The target is a DUF309 domain-containing protein from the bacterial phylum Verrucomicrobiota, or possibly one domain of that protein. Its binding site is built mostly from helices, with loops alongside, and mixes hydrophobic surface with positively charged side chains.

Target sequence: MWFFGQETLGCQKPDIHTKILTVSHKTGWINQRVAHLEGKTRDARFLGFFECFNAGEYYEAHDVLEDLWLESRNHPDANFYKALIQLAGGFVHLTMHENPKWPAAGPRLRPAHTLFSKARAYLGDYPDFHHGLDLTKTKRLIDQWCGHLEEGEFNENPLGKVETPTLQVE

Starting binder, an 82-residue miniprotein of four helices: MSESFSPEERRMAERVRAKIERMEEAAKQGDPQEKREVAELRAAFDAYVRTGSEEDRRALADLLDESVDEAMLQILAFLRQQ

In the starting model, binder V68, in the loop between helices 3 and 4, nestled among target H62, G89, V92 and H93. Around it, binder E34, D65 and E66 formed salt bridges with target R73, R108 and K118, respectively.

A script chose the substitutions, all in the binder, and applied each set to the best design so far, the current lead. Every structure and binding change here came from computer prediction, not from the lab.

## Design 1: position 80

The first substitution was R to W at position 80, in helix 4, where the arginine sat near a like charge, target R108. The way I see it, this was a large loss for predicted binding.

The model could no longer place the binder reliably. Removing a repulsion sounds helpful, but a bulky aromatic ring may have suited this spot less than a flexible polar chain. The starting design remained the lead.

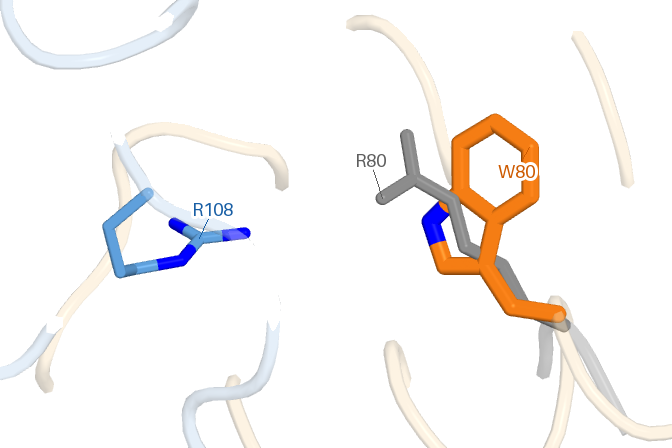
R to W at position 80 near target R108, with the variant laid onto the earlier pose, the old side chain in gray, the new one in orange and target residues in blue. Dashes in these pictures mark polar contacts in a single prediction; the text goes by what most predictions agree on, which may be fewer bonds.

## Design 2: position 68

Next came V to L at position 68, the loop residue surrounded by target H62, G89, V92 and H93. For this substitution, predicted binding held about steady.

Leucine kept those neighbors and also reached target L115, but the binder moved and its Q33 lost a hydrogen bond to target Y122. The pocket apparently accepted a larger hydrophobic group without rewarding it. Valine stayed.

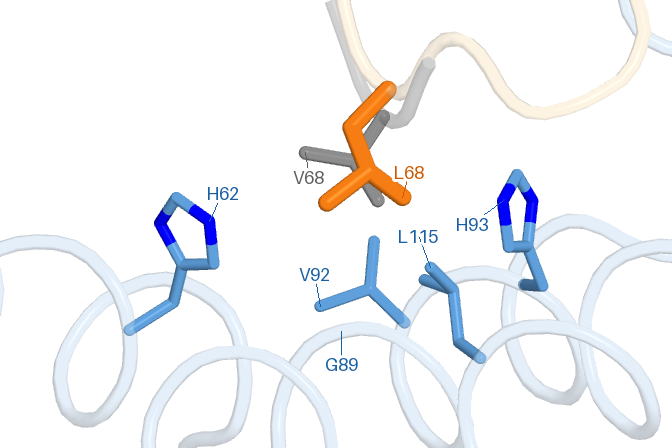
V to L at position 68, with target H62, G89, V92, H93 and L115.

## Design 3: position 23

This design changed M to Q at position 23, in helix 1, where methionine had no consistent contact with the target. Owing to the substitution, the modelled complex strengthened.

Glutamine rested against target F3, near the start of that chain. A polar side chain that can still lie against a ring may have suited this partly exposed edge. It became part of the current lead.

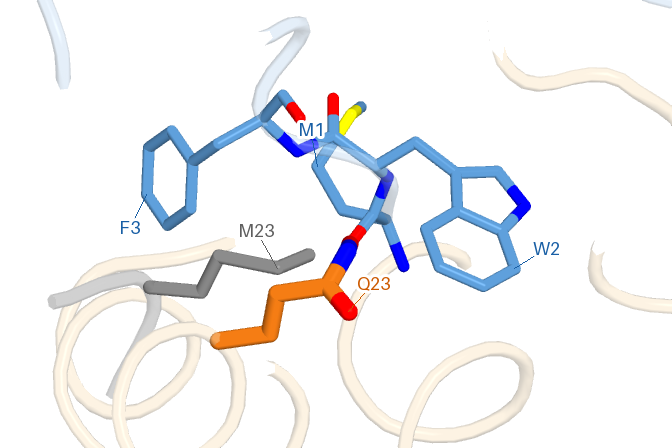
M to Q at position 23, with target M1, W2 and F3.

## Design 4: position 34

In helix 2, E to P at position 34 replaced the glutamate that paired with target R73. Predicted binding afterward was worse than that of the current lead.

Proline touched target W69 but could not form the salt bridge. The binder shifted, its D31 lost a hydrogen bond to target N79, and its E37 traded target K118 for K82. Both the missing charge and proline's rigid backbone could have contributed. Glutamate was retained.

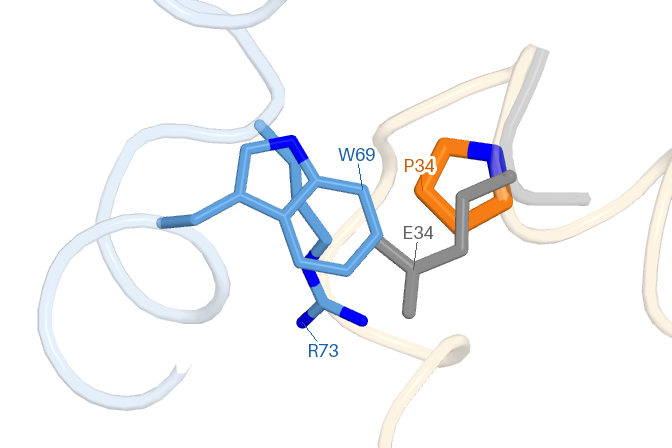
E to P at position 34, with target W69 and R73 and the old binder laid onto the new pose.

## Design 5: position 65

The substitution here was D to S at position 65, at the end of helix 3. Aspartate held target R108 through a salt bridge and a backbone hydrogen bond, and also touched target P111. It seems that serine was strongly unfavorable to predicted binding.

Only the backbone hydrogen bond survived, and the binder settled differently. A small neutral side chain cannot balance arginine's charge, so the salt bridge was probably the important loss. The lead kept its aspartate.

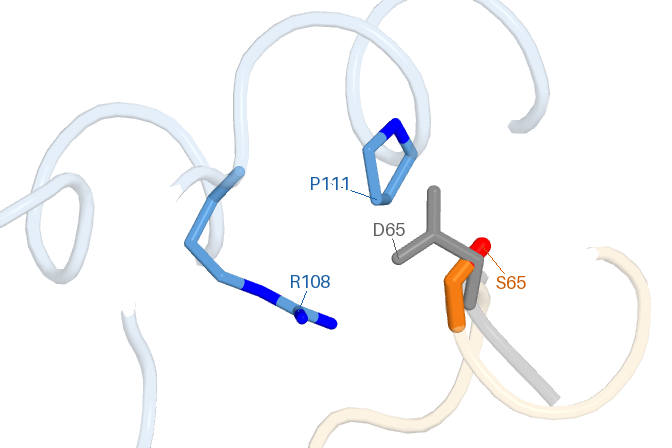
D to S at position 65, with target R108 and P111.

## Design 6: position 81

Near the binder's C-terminus, Q to S at position 81 altered a residue with no regular partner on the target. As I read it, this was a gain for predicted binding.

Serine had no such partner either, so the contacts did not explain the result. It was carried forward.

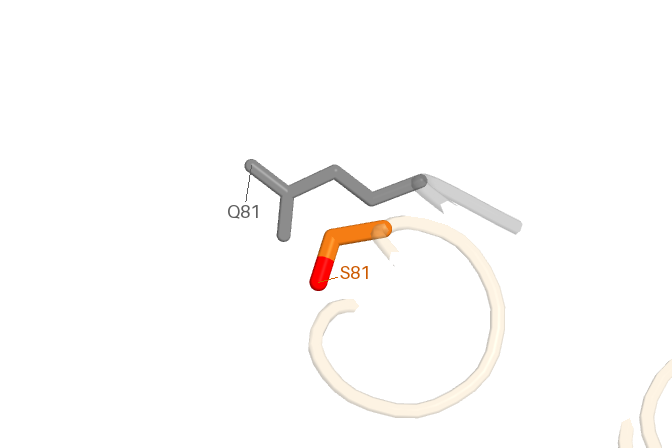
Q to S at position 81, with no target residue close enough to draw.

## Design 7: position 59

This design tried A to R at position 59, a helix 3 site that lay clear of the target. With this substitution, computed binding was lower.

Arginine also stayed clear. Extra positive charge might be unwelcome near a site rich in lysine and arginine, but no contact supported that idea. The lead was unchanged.

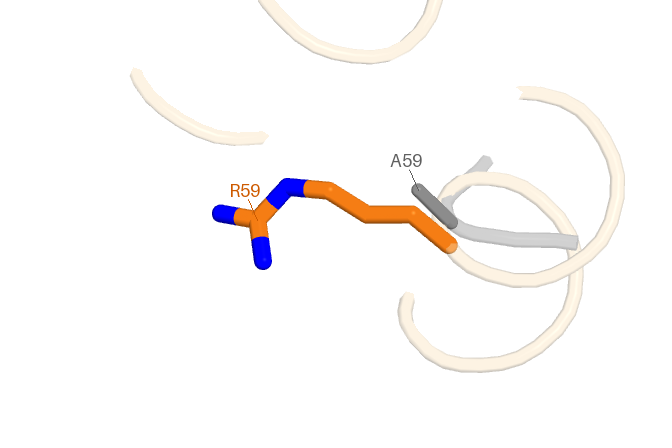
A to R at position 59, with no target residue within drawing range.

## Design 8: position 63

Also in helix 3, L to A at position 63 shortened a side chain that made no lasting contact with the target. As a result, the modelled complex weakened sharply.

No dependable binding arrangement emerged. Leucine may have supported the binder's own structure in this particular sequence, though the interface offered no explanation. The substitution was set aside.

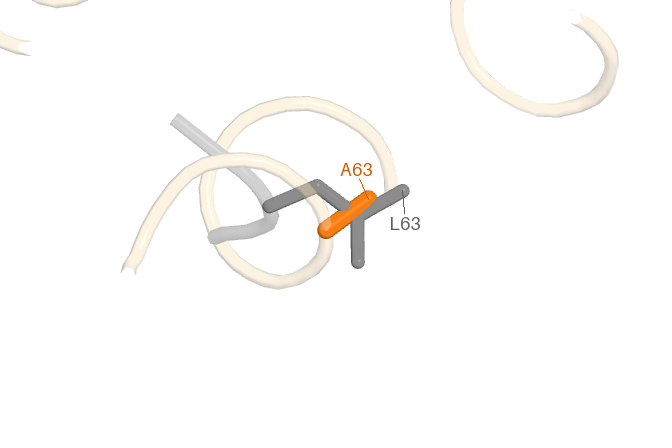
L to A at position 63, with the variant laid onto the earlier pose and no target residue close enough to draw.

## Design 9: positions 29, 66 and 70

Three substitutions came together: Q to F at position 29, E to P at position 66 and E to V at position 70. Binder Q29 had leaned on target R73, and binder E70 on target W102. Binder E66 had a backbone hydrogen bond to target H93, touched T114 and L115, and paired with K118. Predicted binding was far worse than that of the current lead.

The model could not dock this variant with any certainty. Proline removes the charge at 66 and constrains the loop, making it a plausible culprit, but the effects could not be separated. None was kept.

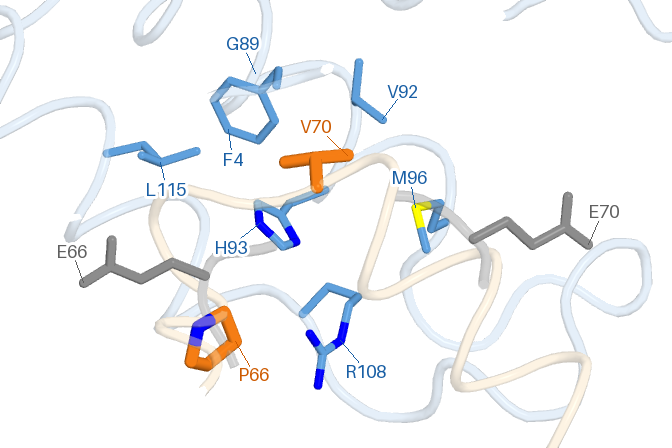
E to P at position 66 and E to V at position 70, with target F4, G89, V92, H93, M96, R108 and L115.

## Design 10: positions 55, 59 and 75

This set combined E to A at position 55 and A to R at position 59, both in helix 3, with I to L at position 75 in helix 4. None of the old residues consistently touched the target. The combination appeared favorable to predicted binding.

The new residues stayed off the target too, while binder A77 met target A104 and binder E70 left target W102. Arginine at 59 had hurt on its own, so its companions either outweighed it or changed its effect. All three entered the lead, with no individual credit possible.

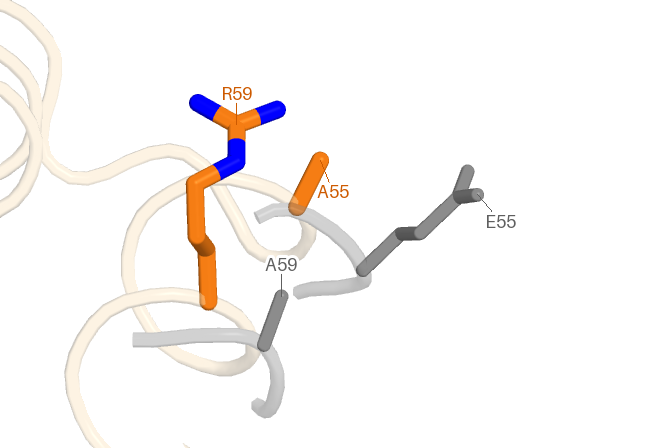
E to A at position 55 and A to R at position 59, with no target residue near enough to draw.

## Design 11: position 63

L to A at position 63 was tried again on the updated lead, where leucine still had no stable target contact. To my eye, it was a gain for predicted binding this time.

Alanine made no contact itself, but the binder repositioned and its D31 came to rest against target Y122. Only positions 55, 59 and 75 differed from the earlier attempt, so they may have changed how the binder accommodated a smaller side chain. Alanine was adopted.

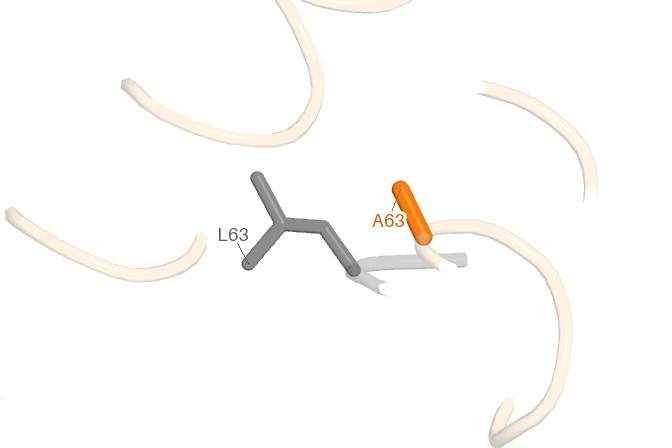
L to A at position 63, with no target residue close enough to show.

## Design 12: positions 25, 67 and 68

Here the substitutions were E to I at position 25, S to T at position 67 and V to H at position 68. Binder E25 had touched target I16, and binder S67 only grazed target H93 and R108. Binder V68 occupied its pocket, with a backbone hydrogen bond to target Y59. For this trio, predicted binding was much lower.

The binder moved, and its I25 had no regular partner. Its H68 kept the Y59 bond and hydrogen-bonded to target H62, but lost target V92 and H93. Binder T67 gained a backbone hydrogen bond to target H93, and binder R80 bonded to the backbone of target A105, while binder A77 left target A104. The new bonds may not have repaid the lost hydrophobic packing, although no substitution was isolated. The lead stood.

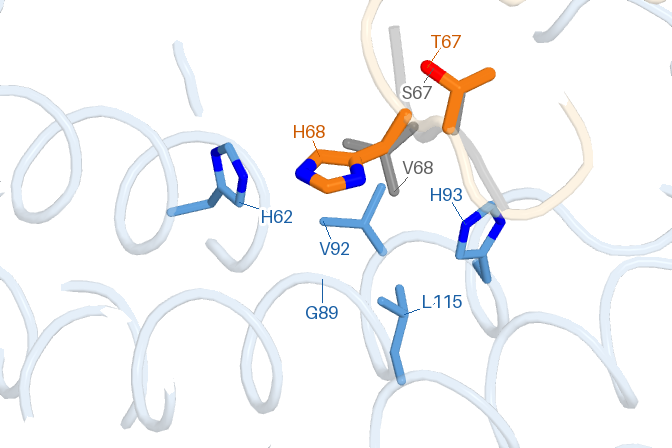
V to H at position 68 and S to T at position 67, with target H62, G89, V92, H93 and L115.

## Design 13: positions 22, 77 and 80

This design joined R to K at position 22, A to R at position 77 and R to V at position 80. Binder R22 had no consistent partner, A77 touched target A104, and R80 lay near target R108. Owing to these changes, the modelled complex weakened greatly.

The binder's placement became uncertain. A long arginine at 77 may have crowded the target loop, and replacing R80 again coincided with a large drop, but neither could be singled out. All three were discarded.

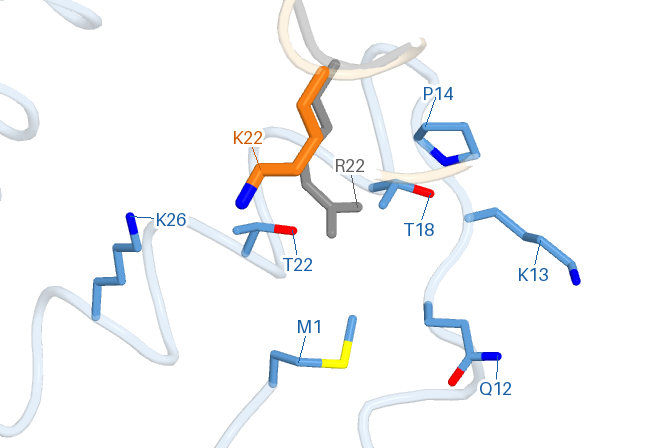
R to K at position 22, with the variant laid onto the earlier pose and target M1, Q12, K13, P14, T18, T22 and K26 drawn.

## Design 14: position 72

In helix 4, M to H at position 72 replaced a residue that did not steadily engage the target. Predicted binding afterward was better than that of the current lead.

Histidine did not engage it either, but the binder adjusted so that its L76 met target A105 and its A77 met target P103 and A105. The benefit was probably indirect, through a closer fit of helix 4 against that loop. This became the lead.

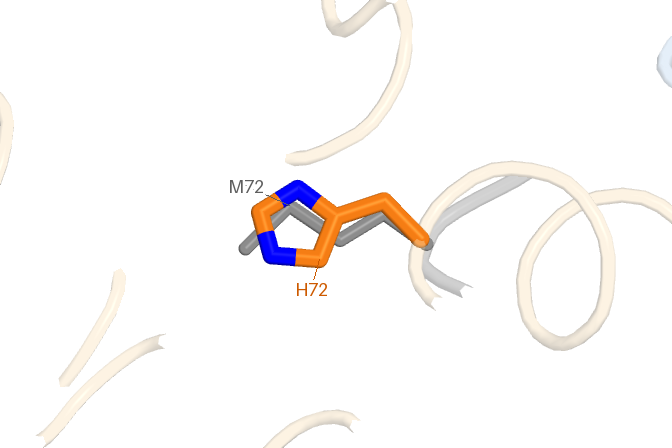
M to H at position 72, with no target residue close enough to draw.

## Design 15: positions 22, 29 and 66

This set comprised R to I at position 22, Q to W at position 29 and E to W at position 66. Binder R22 had no regular partner, and Q29 rested on target R73. Binder E66 had its backbone bond to target H93, touched L115 and paired with K118. It seems that the set was unfavorable to predicted binding.

Binder I22 reached target I20, and binder W29 lay against target R73 and N74. Binder W66 kept the backbone bond and covered target P111, T114, L115 and K118, but could not form the salt bridge. That loss may have outweighed the added packing, though any of the three could have contributed. None was retained.

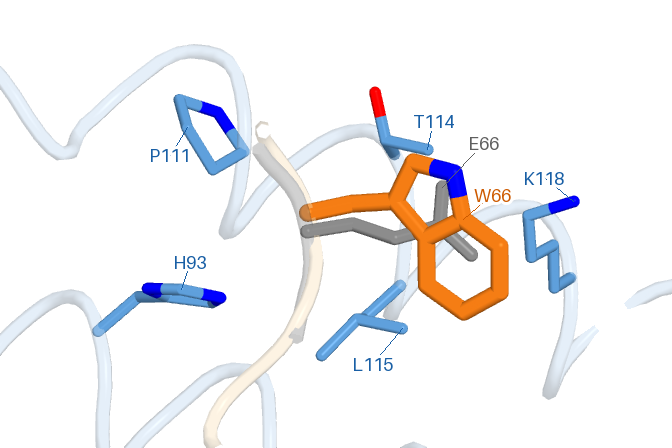
E to W at position 66, with target H93, P111, T114, L115 and K118.

## What the predictions favor

Design 14 was the best overall, with a confidently modelled interface and predicted binding far better than the start. It carried Q23, A55, R59, A63, H72, L75 and S81.

Final sequence: MSESFSPEERRMAERVRAKIERQEEAAKQGDPQEKREVAELRAAFDAYVRTGSEADRRRLADALDESVDEAHLQLLAFLRSQ

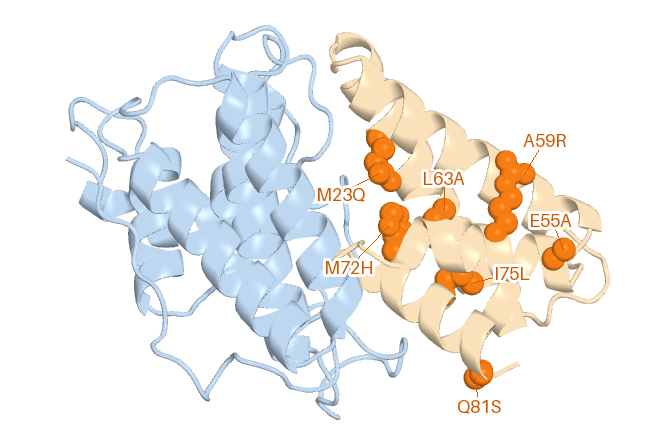
The final complex, with the target in pale blue, the binder in pale orange and side chains that differ from the start as orange spheres.

The predictions favor a compact hydrophobic residue at binder position 68, valine or leucine, against target H62, G89, V92 and H93. Around it they favor acidic side chains: binder D65 for target R108, E34 for R73 and K82, and E37 and E66 for K118. Single substitutions support this for positions 65 and 34, while the case for 66 rests on combined changes and that for 37 on the model alone.

In the final model, binder D31 hydrogen-bonded to target N79 and Y122. Along helix 4, nonpolar L73 met target M96, and L76 and the small A77 fitted against the target loop at P103 and A105. Binder R80 bonded to the backbone of target A105 and looks worth keeping despite the nearby like charge.

The predictions argue against giving up salt bridges for bulk and, more tentatively, against interface prolines, histidine at 68 or a large residue at 77. They also reward attention to positions away from the interface, where most of the retained substitutions lay. As positions 59 and 63 showed, a substitution there is best judged in the sequence that will carry it.